The target was the sulfurtransferase complex subunit TusB from Endozoicomonas.

Target sequence: MKTLHTINKTGQPFENCLRSVAEGDTILLIEDGVYGLLVGKRQLETIRSTCKLIAMNQDLKARGIHAPDDCLAINYEQFVEQSLEHDKVISWF

Starting minibinder sequence: SLEEEAEEAIALIRRVARRAREKYGDEYAERIIRIAEKMIDRIREAERRGDRGKILLYRYILEKLLEELN

Computed backbone of the complex, before any changes:
Amino acid sequence: MKTLHTINKTGQPFENCLRSVAEGDTILLIEDGVYGLLVGKRQLETIRSTCKLIAMNQDLKARGIHAPDDCLAINYEQFVEQSLEHDKVISWF
Amino acid sequence: SLEEEAEEAIALIRRVARRAREKYGDEYAERIIRIAEKMIDRIREAERRGDRGKILLYRYILEKLLEELN
Repeated sequence: MKTLHTINKTGQPFENCLRSVAEGDTILLIEDGVYGLLVGKRQLETIRSTCKLIAMNQDLKARGIHAPDDCLAINYEQFVEQSLEHDKVISWF
Repeated sequence: SLEEEAEEAIALIRRVARRAREKYGDEYAERIIRIAEKMIDRIREAERRGDRGKILLYRYILEKLLEELN
């Protein structure tokens, strides 16, 4: 069973999500959650071998953030595909 | 209600498919329709299971996609 985790802001929701992820899960950063690539960089590096990290390209561009090499920037069509590939979804807000 | 939210999500799927055809033609629209059919199945499954979070997520994605097609 694979879970898609969406995170829409930093702080407690971001921290709670990272403590809850399991091997094979995906973390998708949306809206202000993309700031996690900056303020939570080391935490994300720690869990990267465990789960996939992706971010919404529209939200990255709106905030002037460049996705690092190990974070795939996706569009909304790809977001749909991700939601279909996972058995469960959890939104952290 | 959850049933109403599921029906709204399915209605959004139809609007996305129609707008995709208008803007980018039949080939693109057929790809979107195949994805949309899978989403309808997942929305119905989520409705049966009471998974409101998944239905709200699908609405969010579809609204954003529709905005990009307008």

All structures and effects on binding described here were computed rather than measured.

## Round 1: R31N

With R31N, the complex was predicted to form far less readily, and the starting design remained the template. Arg31, on helix 2 of the binder, had formed a salt bridge with the target's Glu77, whereas the variant could not be placed on the target with confidence. Asparagine is shorter and uncharged, and the starting design, having no other salt bridge to TusB, may have depended heavily on this one.

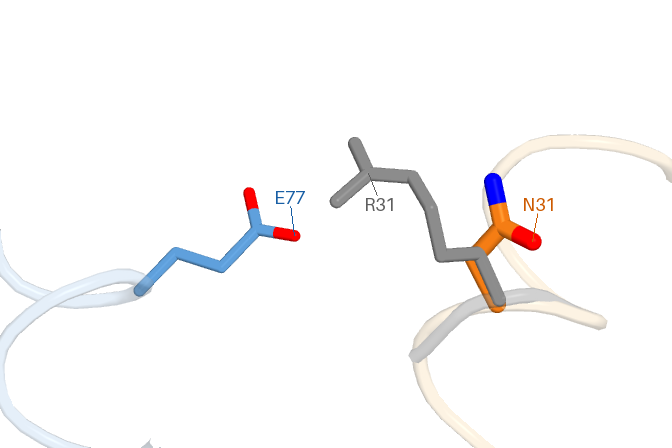
R31N, with the variant laid onto the earlier design's pose, showing the old side chain in gray, the new one in orange and the target's Glu77 in blue. Only one of the repeated predictions is pictured each time, with dashes for its possible hydrogen bonds; the text counts only contacts that most of the models share.

## Round 2: M39W

Following M39W, the binder was expected to bind far less tightly, and the mutation was discarded. Met39, on helix 2, had rested against the target's Val80, but with tryptophan no reliable arrangement of the complex emerged. A flexible methionine can adapt to a tight space that the large, rigid indole ring probably could not enter.

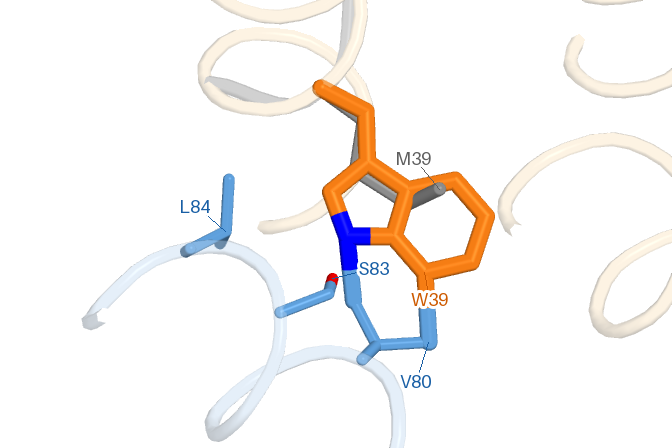
M39W beside the target's Val80, Ser83 and Leu84.

## Round 3: Y28R

Predicted binding of the target improved after Y28R, and the variant became the template. Tyr28, in a binder loop, had only grazed the target's Glu77, while arginine formed a salt bridge with it. On helix 2, Arg31 gained a salt bridge to the target's Glu81, and Ile32 and Ile35 came against Glu77 and Glu81, respectively. A better match to this acidic patch apparently outweighed the packing that the binder's Tyr60 lost with the target's Ile30 and Phe79.

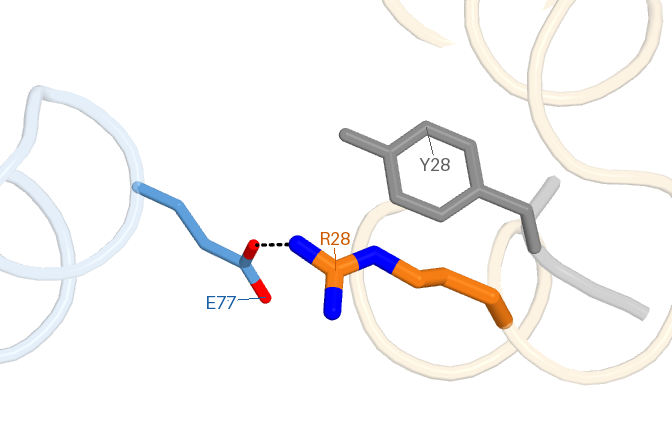
Y28R beside the target's Glu77.

## Round 4: I61L

Modelled binding with I61L worsened sharply, so the template was kept. Ile61, on helix 3, had lain against the target's Phe79 and Val80, but leucine reached only Phe79. The binder's Arg42 also lost a hydrogen bond to the backbone of target Ser83, and its Glu68 lost contact with target Tyr76. Leucine branches farther from the backbone than isoleucine, and in this template that shape seemed to seat poorly.

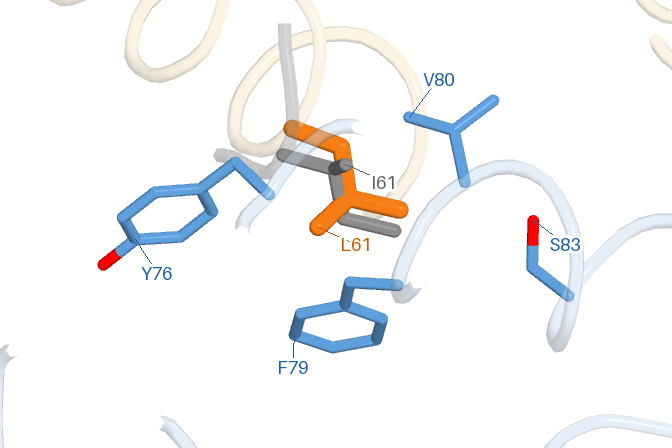
I61L with the target's Tyr76, Phe79, Val80 and Ser83.

## Round 5: L62G

The prediction for L62G was a probable gain in affinity, and the mutation was carried forward. Neither residue at this helix 3 position touched the target consistently. Nearby, however, the binder's Leu57 gained contact with target Phe79, and its Tyr58 packed against and hydrogen-bonded to target Ser83, while its Ile35 and Leu65 parted from target Glu81 and Glu77. Glycine usually destabilizes a helix, but removing the side chain may have let this one settle differently against TusB.

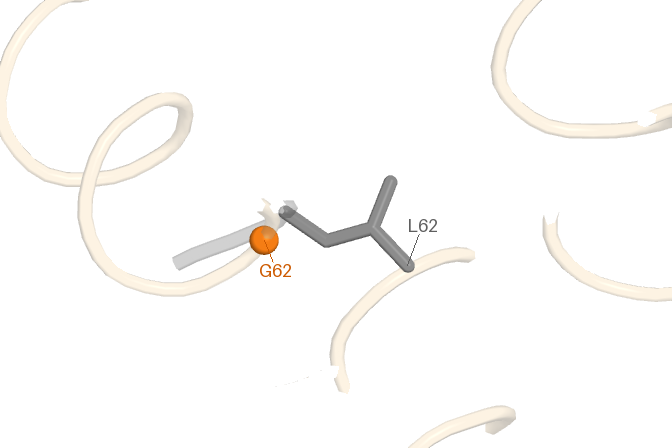
L62G, with no target residue close enough to be drawn.

## Round 6: I61L

When I61L was made in the Gly62 template, the complex was predicted to form more readily, and the variant became the new template. This time leucine preserved isoleucine's contacts with both Phe79 and Val80 of the target, although the binder's Tyr60 lost contact with target Ile30. The contacts alone did not explain the gain. Since only L62G distinguished this background from that of round 4, the neighbouring glycine had plausibly given leucine room to fit.

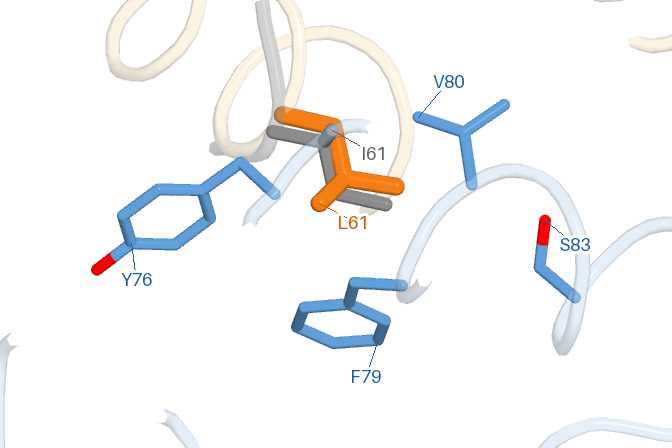
I61L among the target's Tyr76, Phe79, Val80 and Ser83.

## Round 7: Y60F

Following Y60F, the binder was predicted to hold the target less tightly, and tyrosine was retained. Tyr60, on helix 3, had hydrogen-bonded to the target's Glu31. Phenylalanine, lacking the hydroxyl, lay against target Tyr76 instead. New packing of the binder's Ile35 and Tyr58 against target Glu81 and Leu84 apparently did not make up for the lost polar contact.

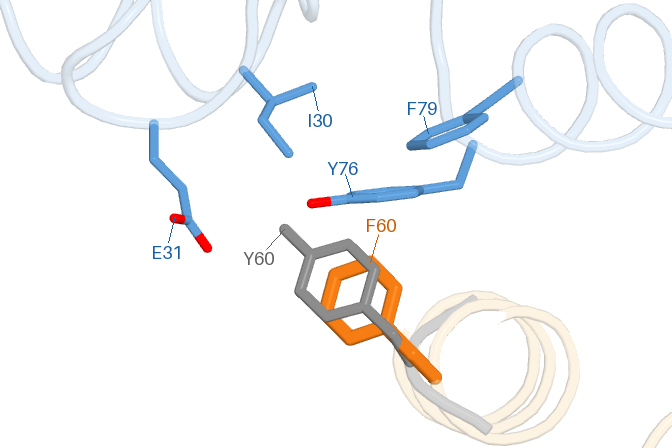
Y60F with the target's Ile30, Glu31, Tyr76 and Phe79.

## Round 8: R31H

Computed binding after R31H remained comparable, leaving the template unchanged. The binder's Arg31 had formed salt bridges with the target's Glu77 and Glu81, and histidine replaced these with a hydrogen bond to Glu81. The contrast with round 1 suggested that a charge here had become dispensable, perhaps because Arg28 now supplied one nearby.

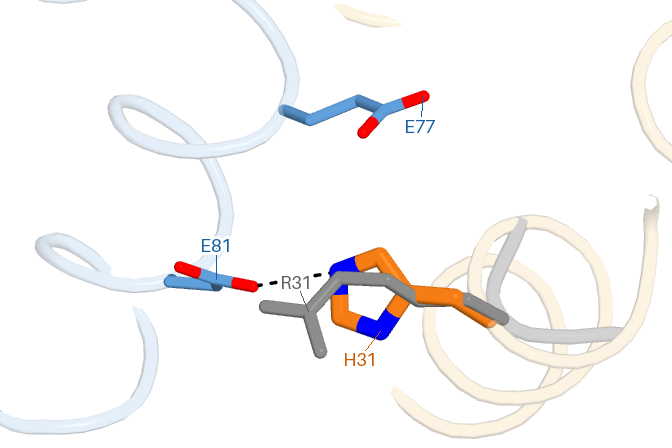
R31H beside the target's Glu77 and Glu81.

## Round 9: R31K and I35L

With R31K and I35L together, predicted binding improved, and both helix 2 mutations entered the template. Lys31 kept the salt bridge to target Glu81 but not the one to Glu77. Leu35 stayed against target Val80, as isoleucine had, and shifted its other contact from Glu77 to Glu81. The pair may have fitted more closely around Glu81, but neither mutation could be credited separately.

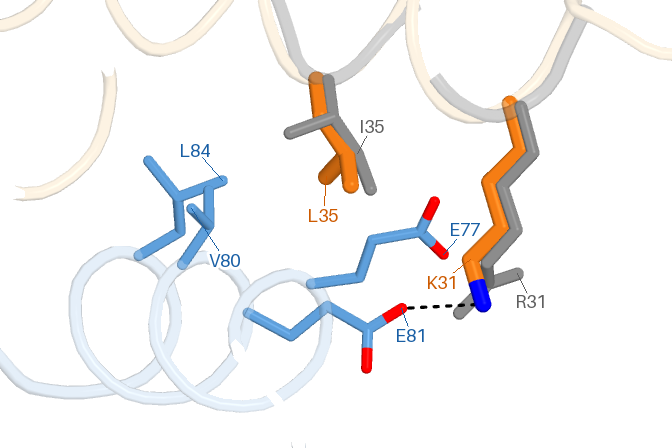
R31K and I35L with the target's Glu77, Val80, Glu81 and Leu84.

## Round 10: K31L

K31L probably made no real difference to predicted affinity and was not adopted. The salt bridge from the binder's Lys31 to target Glu81 gave way to a glancing contact. Meanwhile, the target's Glu77 gained packing from the binder's Leu35 but came close to the like charge of its Glu68. The salt bridge seemed to contribute little overall, as is common for ion pairs that compete with water.

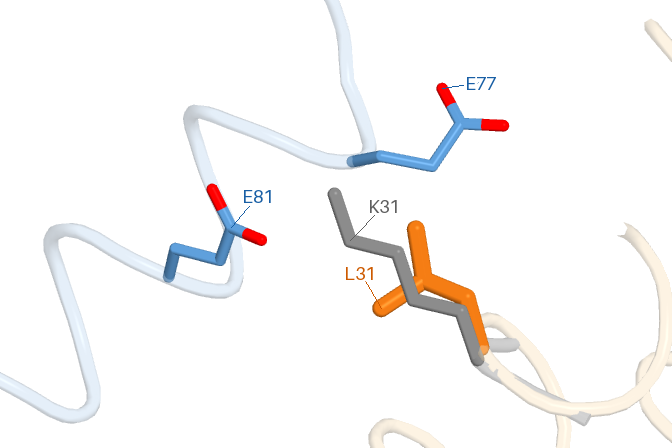
K31L beside the target's Glu77 and Glu81.

## Round 11: E68D

After E68D, the complex was expected to form about as readily, and the template kept glutamate. Glu68, near the end of helix 3, had brushed the target's Gln58 and Tyr76, whereas the shorter aspartate hydrogen-bonded to Gln58. Such a peripheral bond may have offered little more than the bonds to water it replaced.

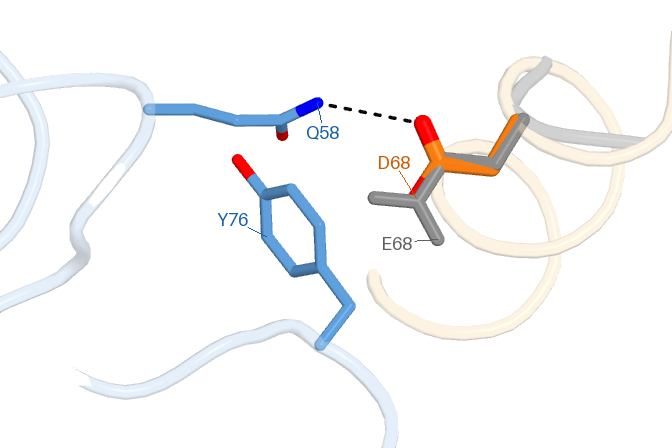
E68D beside the target's Gln58 and Tyr76.

## Round 12: K31P and R42K

Following K31P and R42K, the binder was predicted to bind about as tightly as the template, which was retained. Pro31 made no lasting target contact, giving up the salt bridge to Glu81. Lys42, farther along helix 2, still leaned on target Leu84 but lacked arginine's hydrogen bonds to the backbone of Ser83 and Leu84. The binder's Leu35 also moved from target Glu81 to Glu77. The contacts did not explain why these losses were tolerated, particularly given proline's tendency to disrupt helices.

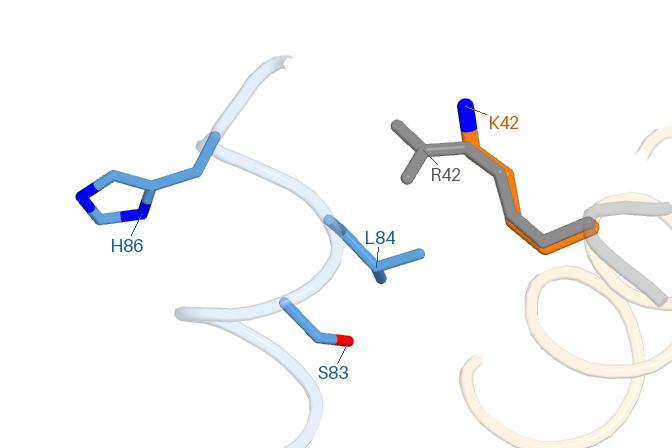
R42K with the target's Ser83, Leu84 and His86.

## Round 13: Y60F

Modelled binding of the target deteriorated when Y60F was repeated in the template carrying Lys31 and Leu35, and the mutation was again set aside. The binder's Tyr60 had both packed against and hydrogen-bonded to target Glu31. Phenylalanine instead met target Tyr76, as did the binder's Glu68. The same result in two backgrounds strengthened the inference that the hydroxyl mattered as a donor to the Glu31 carboxylate.

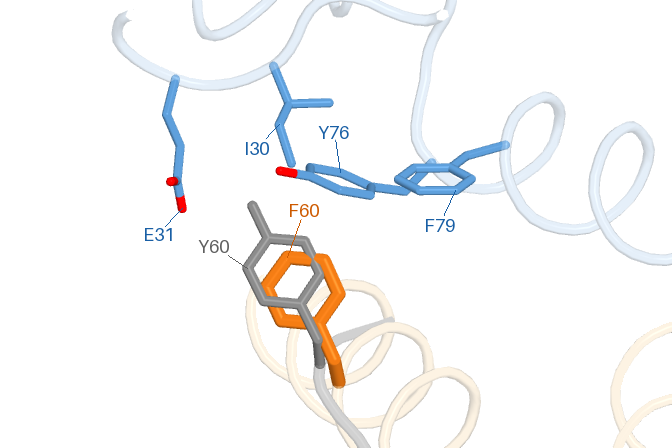
Y60F among the target's Ile30, Glu31, Tyr76 and Phe79.

## Round 14: L61F and K64V

Predicted binding with L61F and K64V worsened greatly, and neither helix 3 mutation was kept. Phe61 retained the contacts with target Phe79 and Val80 and extended to Ser83, while Val64, like lysine, lay against target Tyr76. Ser83 lost its backbone hydrogen bond from the binder's Arg42 and its packing with Tyr58, and the binder's Leu57 left Phe79. New contacts from the binder's Tyr58 and Glu68 to target Leu84 and Tyr76 did not compensate. The larger ring may have crowded its neighbours, or valine may have suited the helix poorly, but the two effects were not separated.

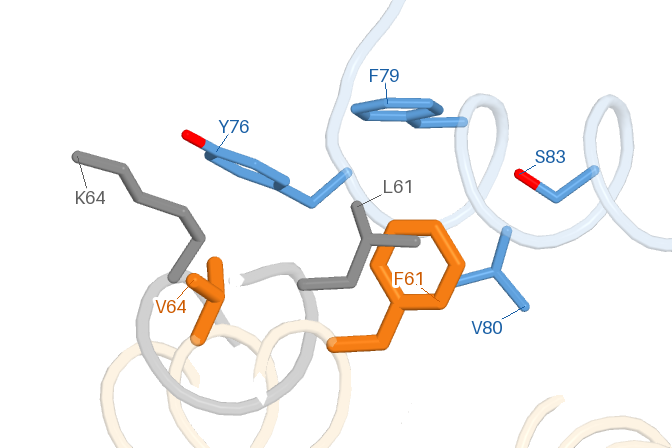
L61F and K64V with the target's Tyr76, Phe79, Val80 and Ser83.

## Round 15: G53E

For G53E, the computed outcome was probably no real change in affinity, and the template stood. Neither glycine nor glutamate at this helix 3 position made a persistent contact with TusB, so the added charge presumably remained in solvent.

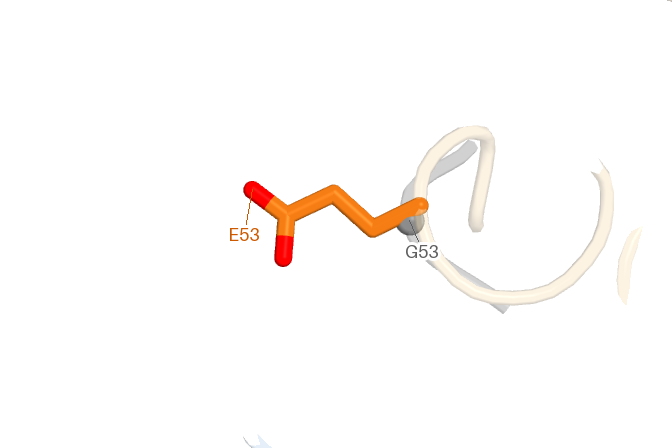
G53E, with no target residue near enough to be shown.

## Round 16: I32Y

With I32Y, the complex was predicted to form about as readily as before, and the mutation was not carried forward. Ile32, on helix 2, had scarcely reached the target's Glu77, whereas tyrosine lay against it and formed a hydrogen bond. This gain may have been offset as the binder's Leu35 lost contact with target Glu81 and its Glu68 approached the similarly charged Glu77.

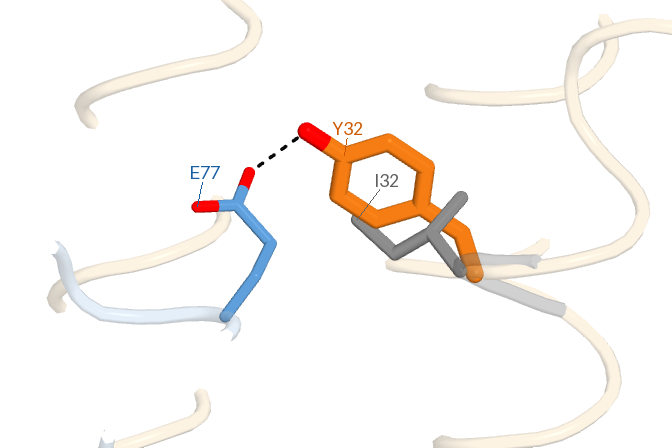
I32Y beside the target's Glu77.

## Round 17: Y58M

Following Y58M, the binder was expected to bind less tightly, and the template kept tyrosine. Tyr58, on helix 3, had packed against and hydrogen-bonded to the target's Ser83, which methionine only skimmed. The binder's Leu35 also exchanged target Glu81 for Glu77. The loss probably reflected the missing ring, the missing hydroxyl or both.

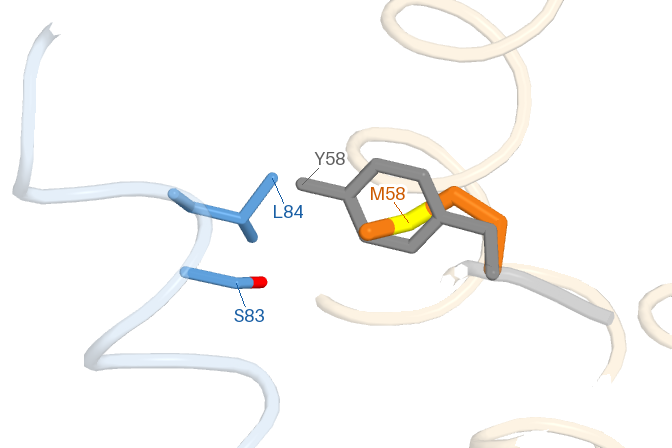
Y58M beside the target's Ser83 and Leu84.

## The resulting design and the preferences of TusB

The best design was the template established in round 9, which carried Y28R, R31K, I35L, I61L and L62G. It was predicted to bind far better than the starting design, and its interface was modelled with confidence.

Final sequence: SLEEEAEEAIALIRRVARRAREKYGDERAEKIIRLAEKMIDRIREAERRGDRGKILLYRYLGEKLLEELN

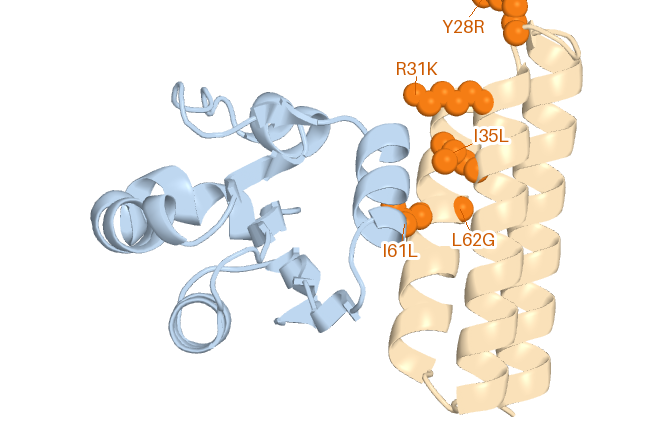
The whole final complex, with the target in pale blue, the binder in pale orange and the side chains that differ from the start as orange spheres.

The predictions favored a binder that covered the target's Tyr76, Phe79, Val80, Leu84 and Val89 with moderately sized hydrophobic groups. On the binder, Leu35, Met39 and Leu61 gathered around Val80, Leu57 and Leu61 met Phe79, and Leu57 also reached Val89. The binder's Lys64 and Leu65 lay against Tyr76, and its long Lys38 and Arg42 side chains against Leu84. Tyrosine was preferred at binder positions 58 and 60, where it could hydrogen-bond to the target's Ser83 and Glu31.

Near the target's acidic Glu77 and Glu81, the predictions favored arginine at binder position 28, although its salt bridge was not among the final design's main contacts. Position 31 tolerated several uncharged residues in later templates, and added hydrogen bonds from positions 32 and 68 brought no clear benefit.

The predictions disfavored tryptophan at binder position 39, Phe61 combined with Val64, phenylalanine at 60, methionine at 58 and, in the starting design, asparagine at 31. They favored glycine over leucine at position 62, despite its lack of steady target contact, and favored leucine over isoleucine at position 61 only once that glycine was in place.